Q: The target is a PqqD family protein from the Bacteroidota/Chlorobiota group: MRDSNFLEYYPKRVCEFEVNDELVTVLFKKEKLTFVEKTFFKSRASKPHKIDLDEIGSFVWHLCDGKNSVNSIVEKGREHFGEKIEPAEDRLELFLTEMNKNRLIQIFKKVDTKNVIEN

The starting minibinder is: DEEFWIEVDFDVDSDKSLPEQIVSIVRAHALLSGMSFEEYEEFLSDNFYEVVEDMLEEVEEEGSEEAKEELIEFLKEFIELLQQ

In silico complex, binder last:
Amino acid sequence: MRDSNFLEYYPKRVCEFEVNDELVTVLFKKEKLTFVEKTFFKSRASKPHKIDLDEIGSFVWHLCDGKNSVNSIVEKGREHFGEKIEPAEDRLELFLTEMNKNRLIQIFKKVDTKNVIEN
Amino acid sequence: DEEFWIEVDFDVDSDKSLPEQIVSIVRAHALLSGMSFEEYEEFLSDNFYEVVEDMLEEVEEEGSEEAKEELIEFLKEFIELLQQ
Repeated sequence: MRDSNFLEYYPKRVCEFEVNDELVTVLFKKEKLTFVEKTFFKSRASKPHKIDLDEIGSFVWHLCDGKNSVNSIVEKGREHFGEKIEPAEDRLELFLTEMNKNRLIQIFKKVDTKNVIEN
Repeated sequence: DEEFWIEVDFDVDSDKSLPEQIVSIVRAHALLSGMSFEEYEEFLSDNFYEVVEDMLEEVEEEGSEEAKEELIEFLKEFIELLQQ
């Protein structure tokens, strides 16, 4: 069963990145350094690792700005790439979920305050 | 005007090694982009080399046994993942 709410979520990148020739390189750090590692390996603890994205990945990364829903990213991806990104909803759900599991993005859901207030 | 947001997390307690993180990110990216297996392997190899280069710089800058051990462990685990 598909997660019917996923299209309404808002992904937001939380890593720094570089852009070269319109392609994104994501800068991420090893998660959860020990106190010893932070204290004695300051240079290593401060250096991020790089992961390059291709044209489609870079396009999606730029849209992970907290202002575009997943549905908006799907629609914009279809406009730009057509059949190359299909099945776009399934591909984006997989990609964004995995990026979130690796702490490269946060994912947010907007809460409806009218329902909360009526209690 | 009143917007409230909650974070949605998908398995945030998973302990992944750096090679596991790289493989999982690169695989998800390859699926997003519809890469062939050969394209995926080339893309993974390119990202692997970038990480190794960064780790070698750390070894050269710090000269510590721990930095060397981390590089060796990364290489061992990456080889194991490639054999799957």

A: Every binding verdict here is a prediction drawn from a modelled interface, so neither structures nor outcomes are measured.

Q: Tell me plainly whether the binder edits S64G and E70Q together help or harm binding.

A: Neither, really, by prediction, so the start remains the parent sequence. Binder loop position 64 has no stable contact either way. In helix 3, E70Q gives up salt bridges to target K30 and R44 and only grazes V36 and F40, suggesting those bridges contribute little.

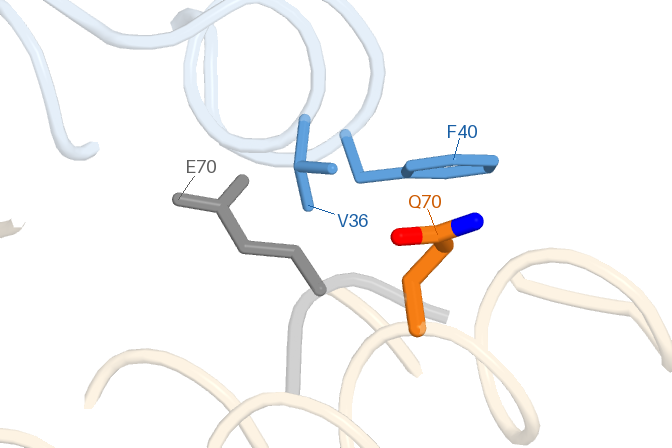
E70Q near target V36 and F40, with the old binder overlaid on the new pose, the old side chain gray, the new orange and target residues blue. Throughout, dashed lines are the polar contacts of just the one model drawn; a bond that most other predictions lack is treated as absent in the text.

Q: True or false: a candidate with E3T and S24M would outperform the parent sequence.

A: True, it is predicted to, and it becomes the parent. In the binder's strand, T3 still rests against target K110, without the salt bridge. In helix 1, S24 touches target E98 and hydrogen-bonds to N102, whereas the longer methionine lies against K101 and N102. That may bury more surface, but neither edit can be credited alone.

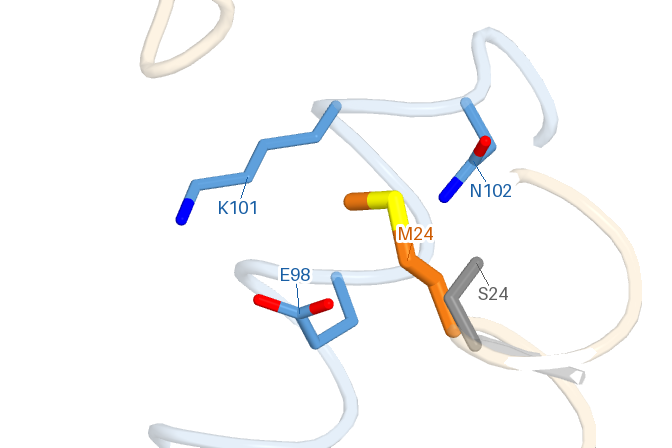
S24M beside target E98, K101 and N102.

Q: Should E50M bind worse than the parent sequence?

A: No, it is expected to bind about the same, and is not kept. This helix 2 residue shifts from target H49 and K50 to K50, I51 and D52. Its negative charge seems dispensable.

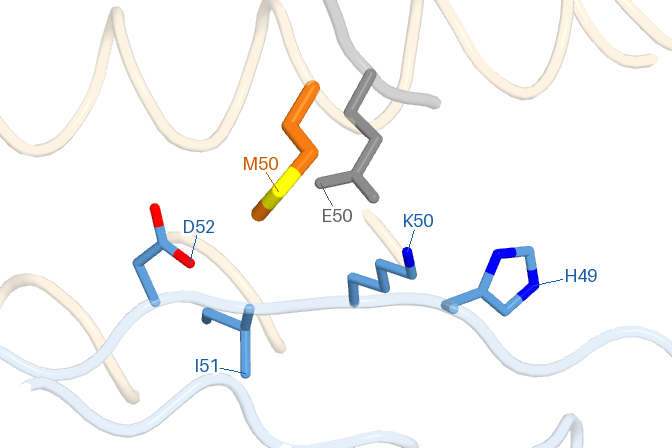
E50M with target H49, K50, I51 and D52.

Q: Does F10I with I22S reduce affinity?

A: Yes, predicted affinity falls sharply. The binder's loop residue F10 nestles against target F6, T97, K101 and I107, and its backbone hydrogen-bonds to N100. Isoleucine only skims that site. In helix 1, I22S gives up packing against target H49. Both edits remove nonpolar bulk, and either could be responsible.

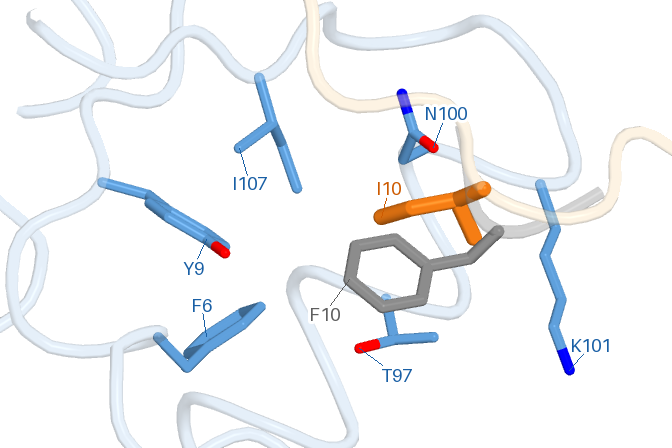
F10I among target F6, Y9, T97, N100, K101 and I107.

Q: Is E57N a gain-of-affinity edit?

A: No, modelled affinity is essentially unchanged, and the parent stays. Neither residue at this helix 2 position keeps a lasting contact with the target, so there is probably little to lose.

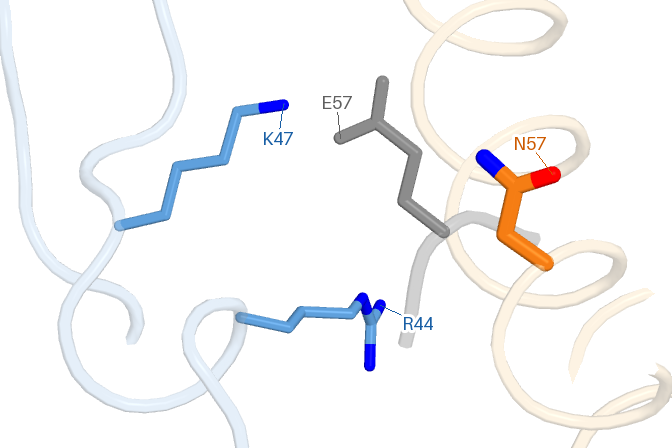
E57N shown with target R44 and K47.

Q: Is Q21I harmful or helpful?

A: Neither, according to the prediction, so it is set aside. Q21, in binder helix 1, touches target F28 and N102 and hydrogen-bonds to the latter. Isoleucine keeps both neighbours without the bond, which therefore looks optional.

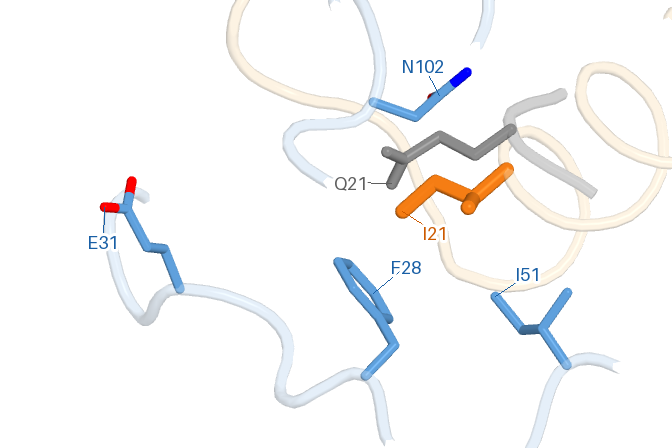
Q21I near target F28, E31, I51 and N102.

Q: Plainly, does Q21I combined with F4E help or harm?

A: Neither, really: the computed result matches the parent, which stays. Binder I21 touches target F28, K30 and N102. In the strand, E4 loses packing against target V111 but retains the backbone hydrogen bond to it and the contact with T113. Backbone pairing may matter more here than the aromatic ring.

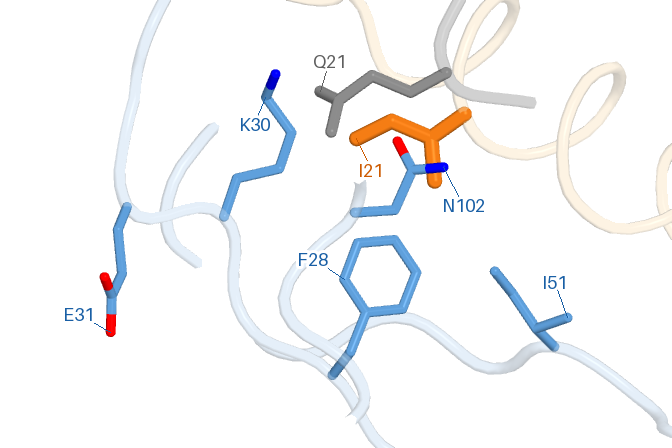
Q21I with target F28, K30, E31, I51 and N102.

Q: True or false: V8E would outperform the parent sequence.

A: False, it is predicted to underperform badly. Binder V8, just past the strand, sits against target Y9 and pairs its backbone with I107. Glutamate keeps both and adds a salt bridge to target K109, so the local contacts don't explain the drop. Shielding a charge from water here may cost more than the bridge returns.

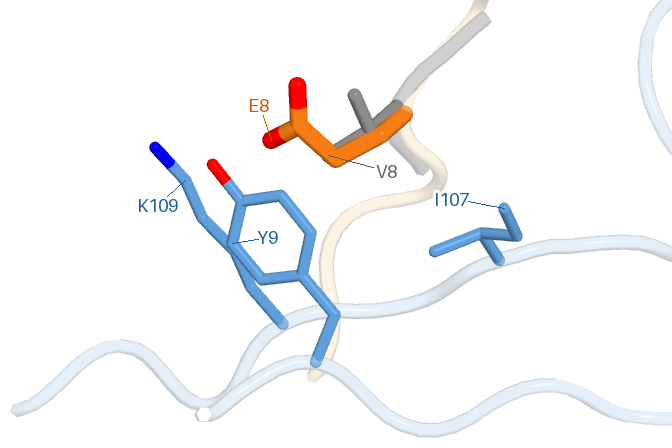
V8E beside target Y9, I107 and K109.

Q: Should the N47G candidate bind worse than the parent sequence?

A: No, the prediction is about level, and the parent stays. In binder helix 2, N47 touches and hydrogen-bonds to target H49, while glycine merely brushes K50 and I51. New contacts from binder F43 to target D52 and L53 may compensate.

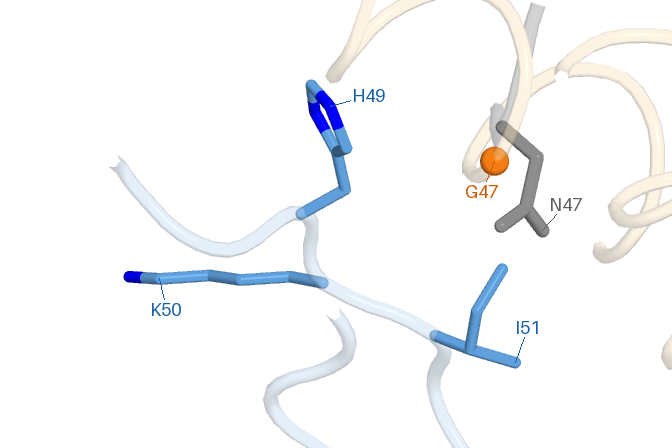
N47G near target H49, K50 and I51.

Q: Does L32F reduce affinity?

A: Yes, it greatly reduces computed affinity. L32, in binder helix 1, fits among target I56, R91, L92 and F95. Phenylalanine reaches V60 and I85 as well, but binder I25 loses contact with target F28 and I51. The ring may be too bulky for this pocket, unsettling the rest of the helix.

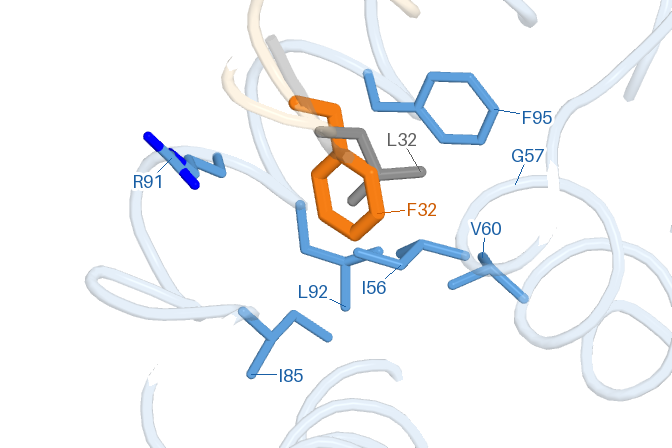
L32F among target I56, V60, I85, R91, L92 and F95.

Q: Do V51Q and E70W together bring a gain in affinity?

A: No, they lower predicted affinity. In helix 2, Q51 keeps valine's contact with target H49 and adds a hydrogen bond, while binder N47 loses its own bond to that residue. Binder E70 has no settled partner in this parent, whereas tryptophan meets target V36, E37 and F41. The contacts give no clear cause, and neither edit is isolated.

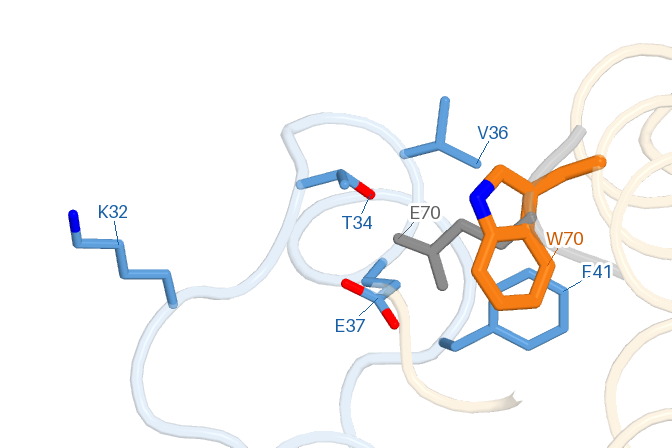
E70W with target K32, T34, V36, E37 and F41.

Q: Is I25E harmful or helpful?

A: Very harmful, by prediction. I25, in binder helix 1, occupies a largely nonpolar patch formed by target F28, I51, M99, N102 and L104. The candidate cannot be placed reliably on the target, so its contacts are unknown. A carboxylate is probably costly to bury there.

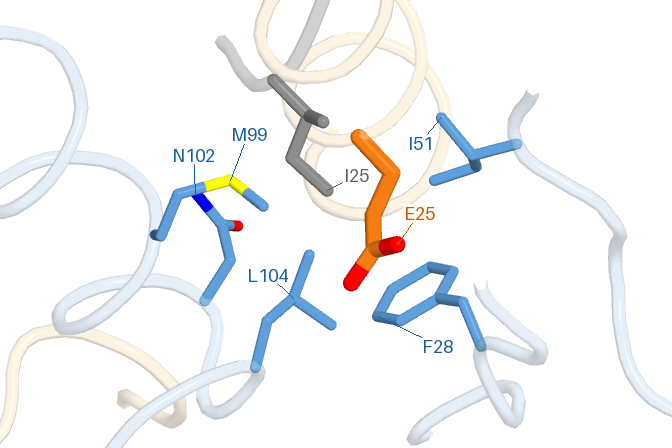
I25E overlaid on the parent's pose, with target F28, I51, M99, N102 and L104.

Q: Tell me plainly whether Q21L helps or harms.

A: It harms predicted binding severely. Leucine keeps target F28 and N102, adds I51 and drops the hydrogen bond to N102. Q21I drops that bond harmlessly, so shape is the likelier cause. Leucine branches farther from the backbone and may displace the preceding binder loop, where D11 loses target K101 and R103.

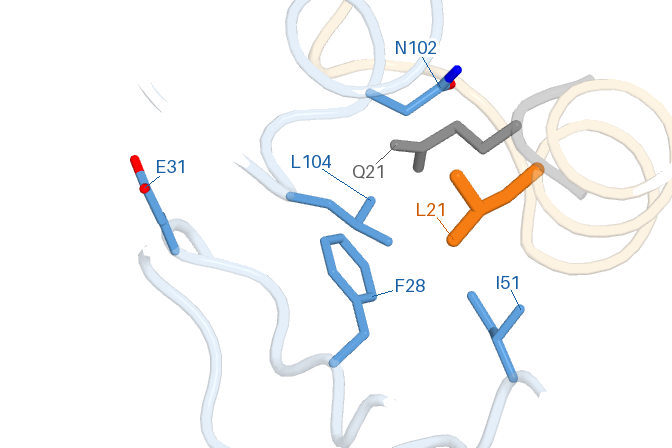
Q21L near target F28, E31, I51, N102 and L104.

Q: True or false: F10L with E50K would outperform the parent sequence.

A: False, it is expected to underperform. Binder L10 makes only glancing contact where phenylalanine packs, and loses the backbone bond to target N100. E50K trades target H49 and K50 for a salt bridge with D52. The result echoes the F10I candidate and suggests the ring matters, though both carry a second edit.

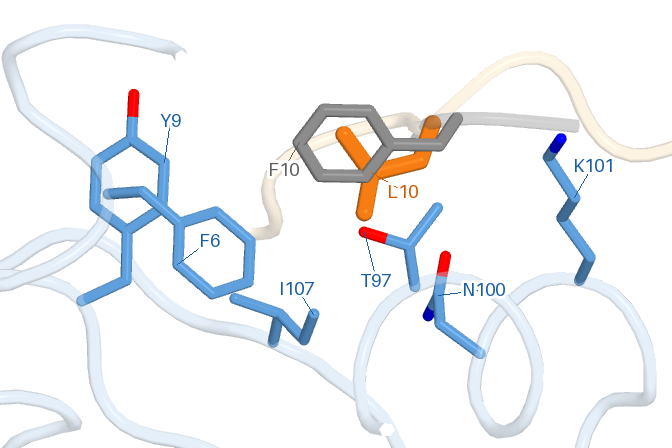
F10L among target F6, Y9, T97, N100, K101 and I107.

Q: Should a candidate with L18R and E58D bind worse than the parent sequence?

A: Yes, it is predicted to bind worse. In helix 1, L18R leaves target F28 and K30 to hydrogen-bond with H49. In helix 2, E58D keeps target R44 and forms salt bridges with it and K47. These polar gains may not repay the lost packing, but the two effects cannot be separated.

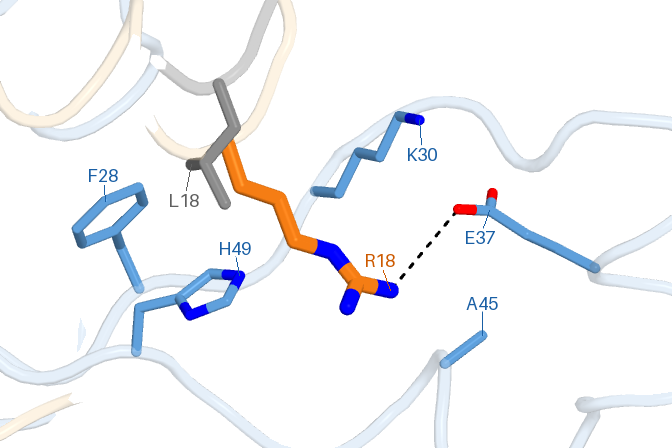
L18R with target F28, K30, E37, A45 and H49.

Q: Does H29N reduce affinity?

A: No, it raises predicted affinity, and this candidate becomes the parent sequence. Like histidine, asparagine in helix 1 touches target L53 and F95 and hydrogen-bonds to both the backbone and side chain of D54, though it no longer packs against D54. The smaller residue may let the helix seat better: binder L18, I22 and L32 gain target H49, I51 and I85, respectively.

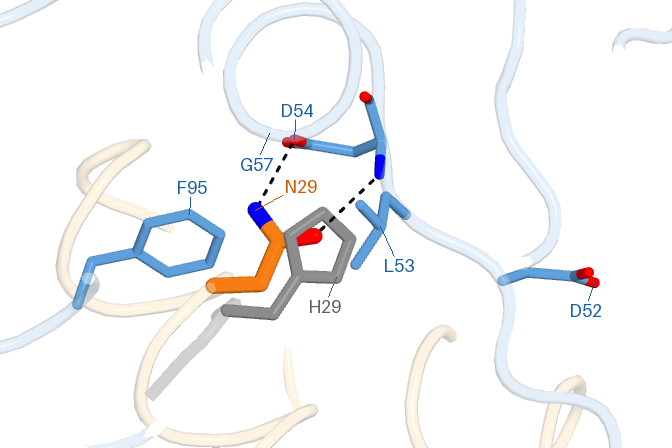
H29N beside target D52, L53, D54, G57 and F95.

Q: Is D11N a gain-of-affinity edit?

A: No, computed affinity is about the same, so it is not kept. This binder loop residue still lies against target K101 and R103 but loses its salt bridge to R103, which apparently adds little.

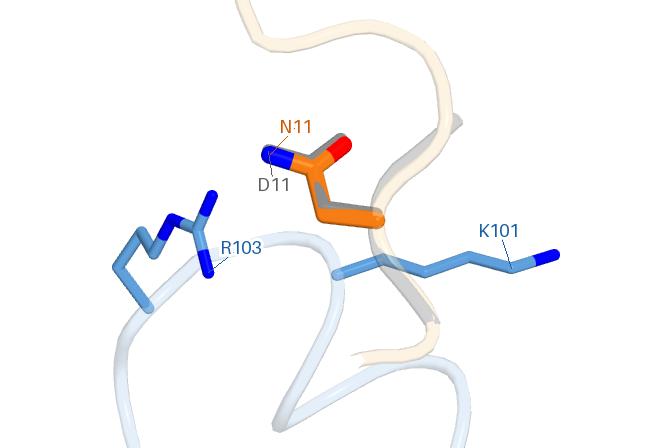
D11N next to target K101 and R103.

Q: Is L18V harmful or helpful?

A: Neither, as modelled, and the parent stays. Both leucine and valine touch target F28 and H49, so a smaller nonpolar side chain seems sufficient at this end of helix 1.

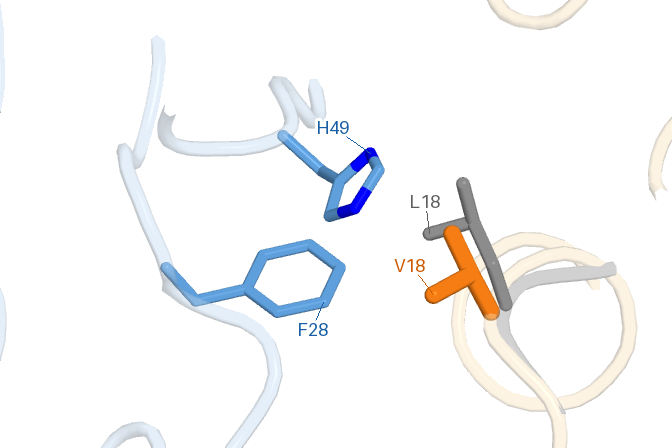
L18V beside target F28 and H49.

Q: Which design is best overall?

A: The one carrying E3T, S24M and H29N, which is predicted to bind better than the start and has a confidently modelled interface: DETFWIEVDFDVDSDKSLPEQIVMIVRANALLSGMSFEEYEEFLSDNFYEVVEDMLEEVEEEGSEEAKEELIEFLKEFIELLQQ

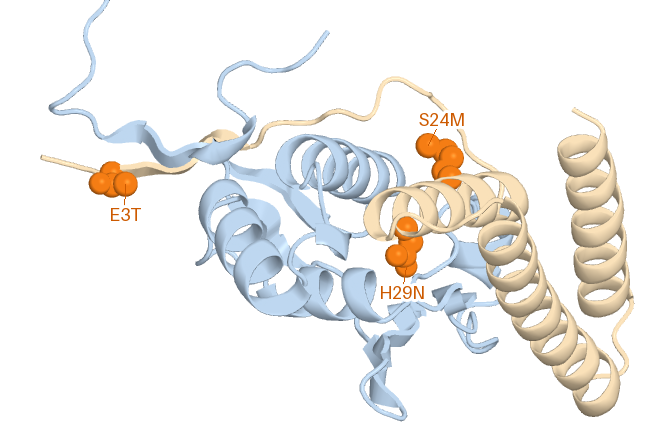
The whole final complex, with the target pale blue, the binder pale orange and the side chains changed by E3T, S24M and H29N as orange spheres.

Q: What does this target want from a binder?

A: The predictions favor a closely fitted, mostly nonpolar face on helix 1. That means isoleucine at binder position 25 against target I51 and L104, and leucine at 32 among target I56, L92 and F95. Between them, position 29 does better with a compact asparagine bonded to target D54. Methionine at 24 is favored together with threonine at 3. Position 18 accepts leucine or valine, and 21 glutamine or isoleucine.

The favored designs also pair the backbone of binder residues 4, 6 and 8 with target V111, K109 and I107. They keep valine at 8 and probably benefit from the aromatic ring at 10, against target F6, T97 and I107.

The predictions argue against glutamate at binder positions 8 or 25, phenylalanine at 32 and leucine at 21, and less certainly against arginine at 18 or serine at 22. Candidates with edits in helices 2 and 3 bring no predicted gain, and added salt bridges appear to be no substitute for a good fit along helix 1 and the loop before it.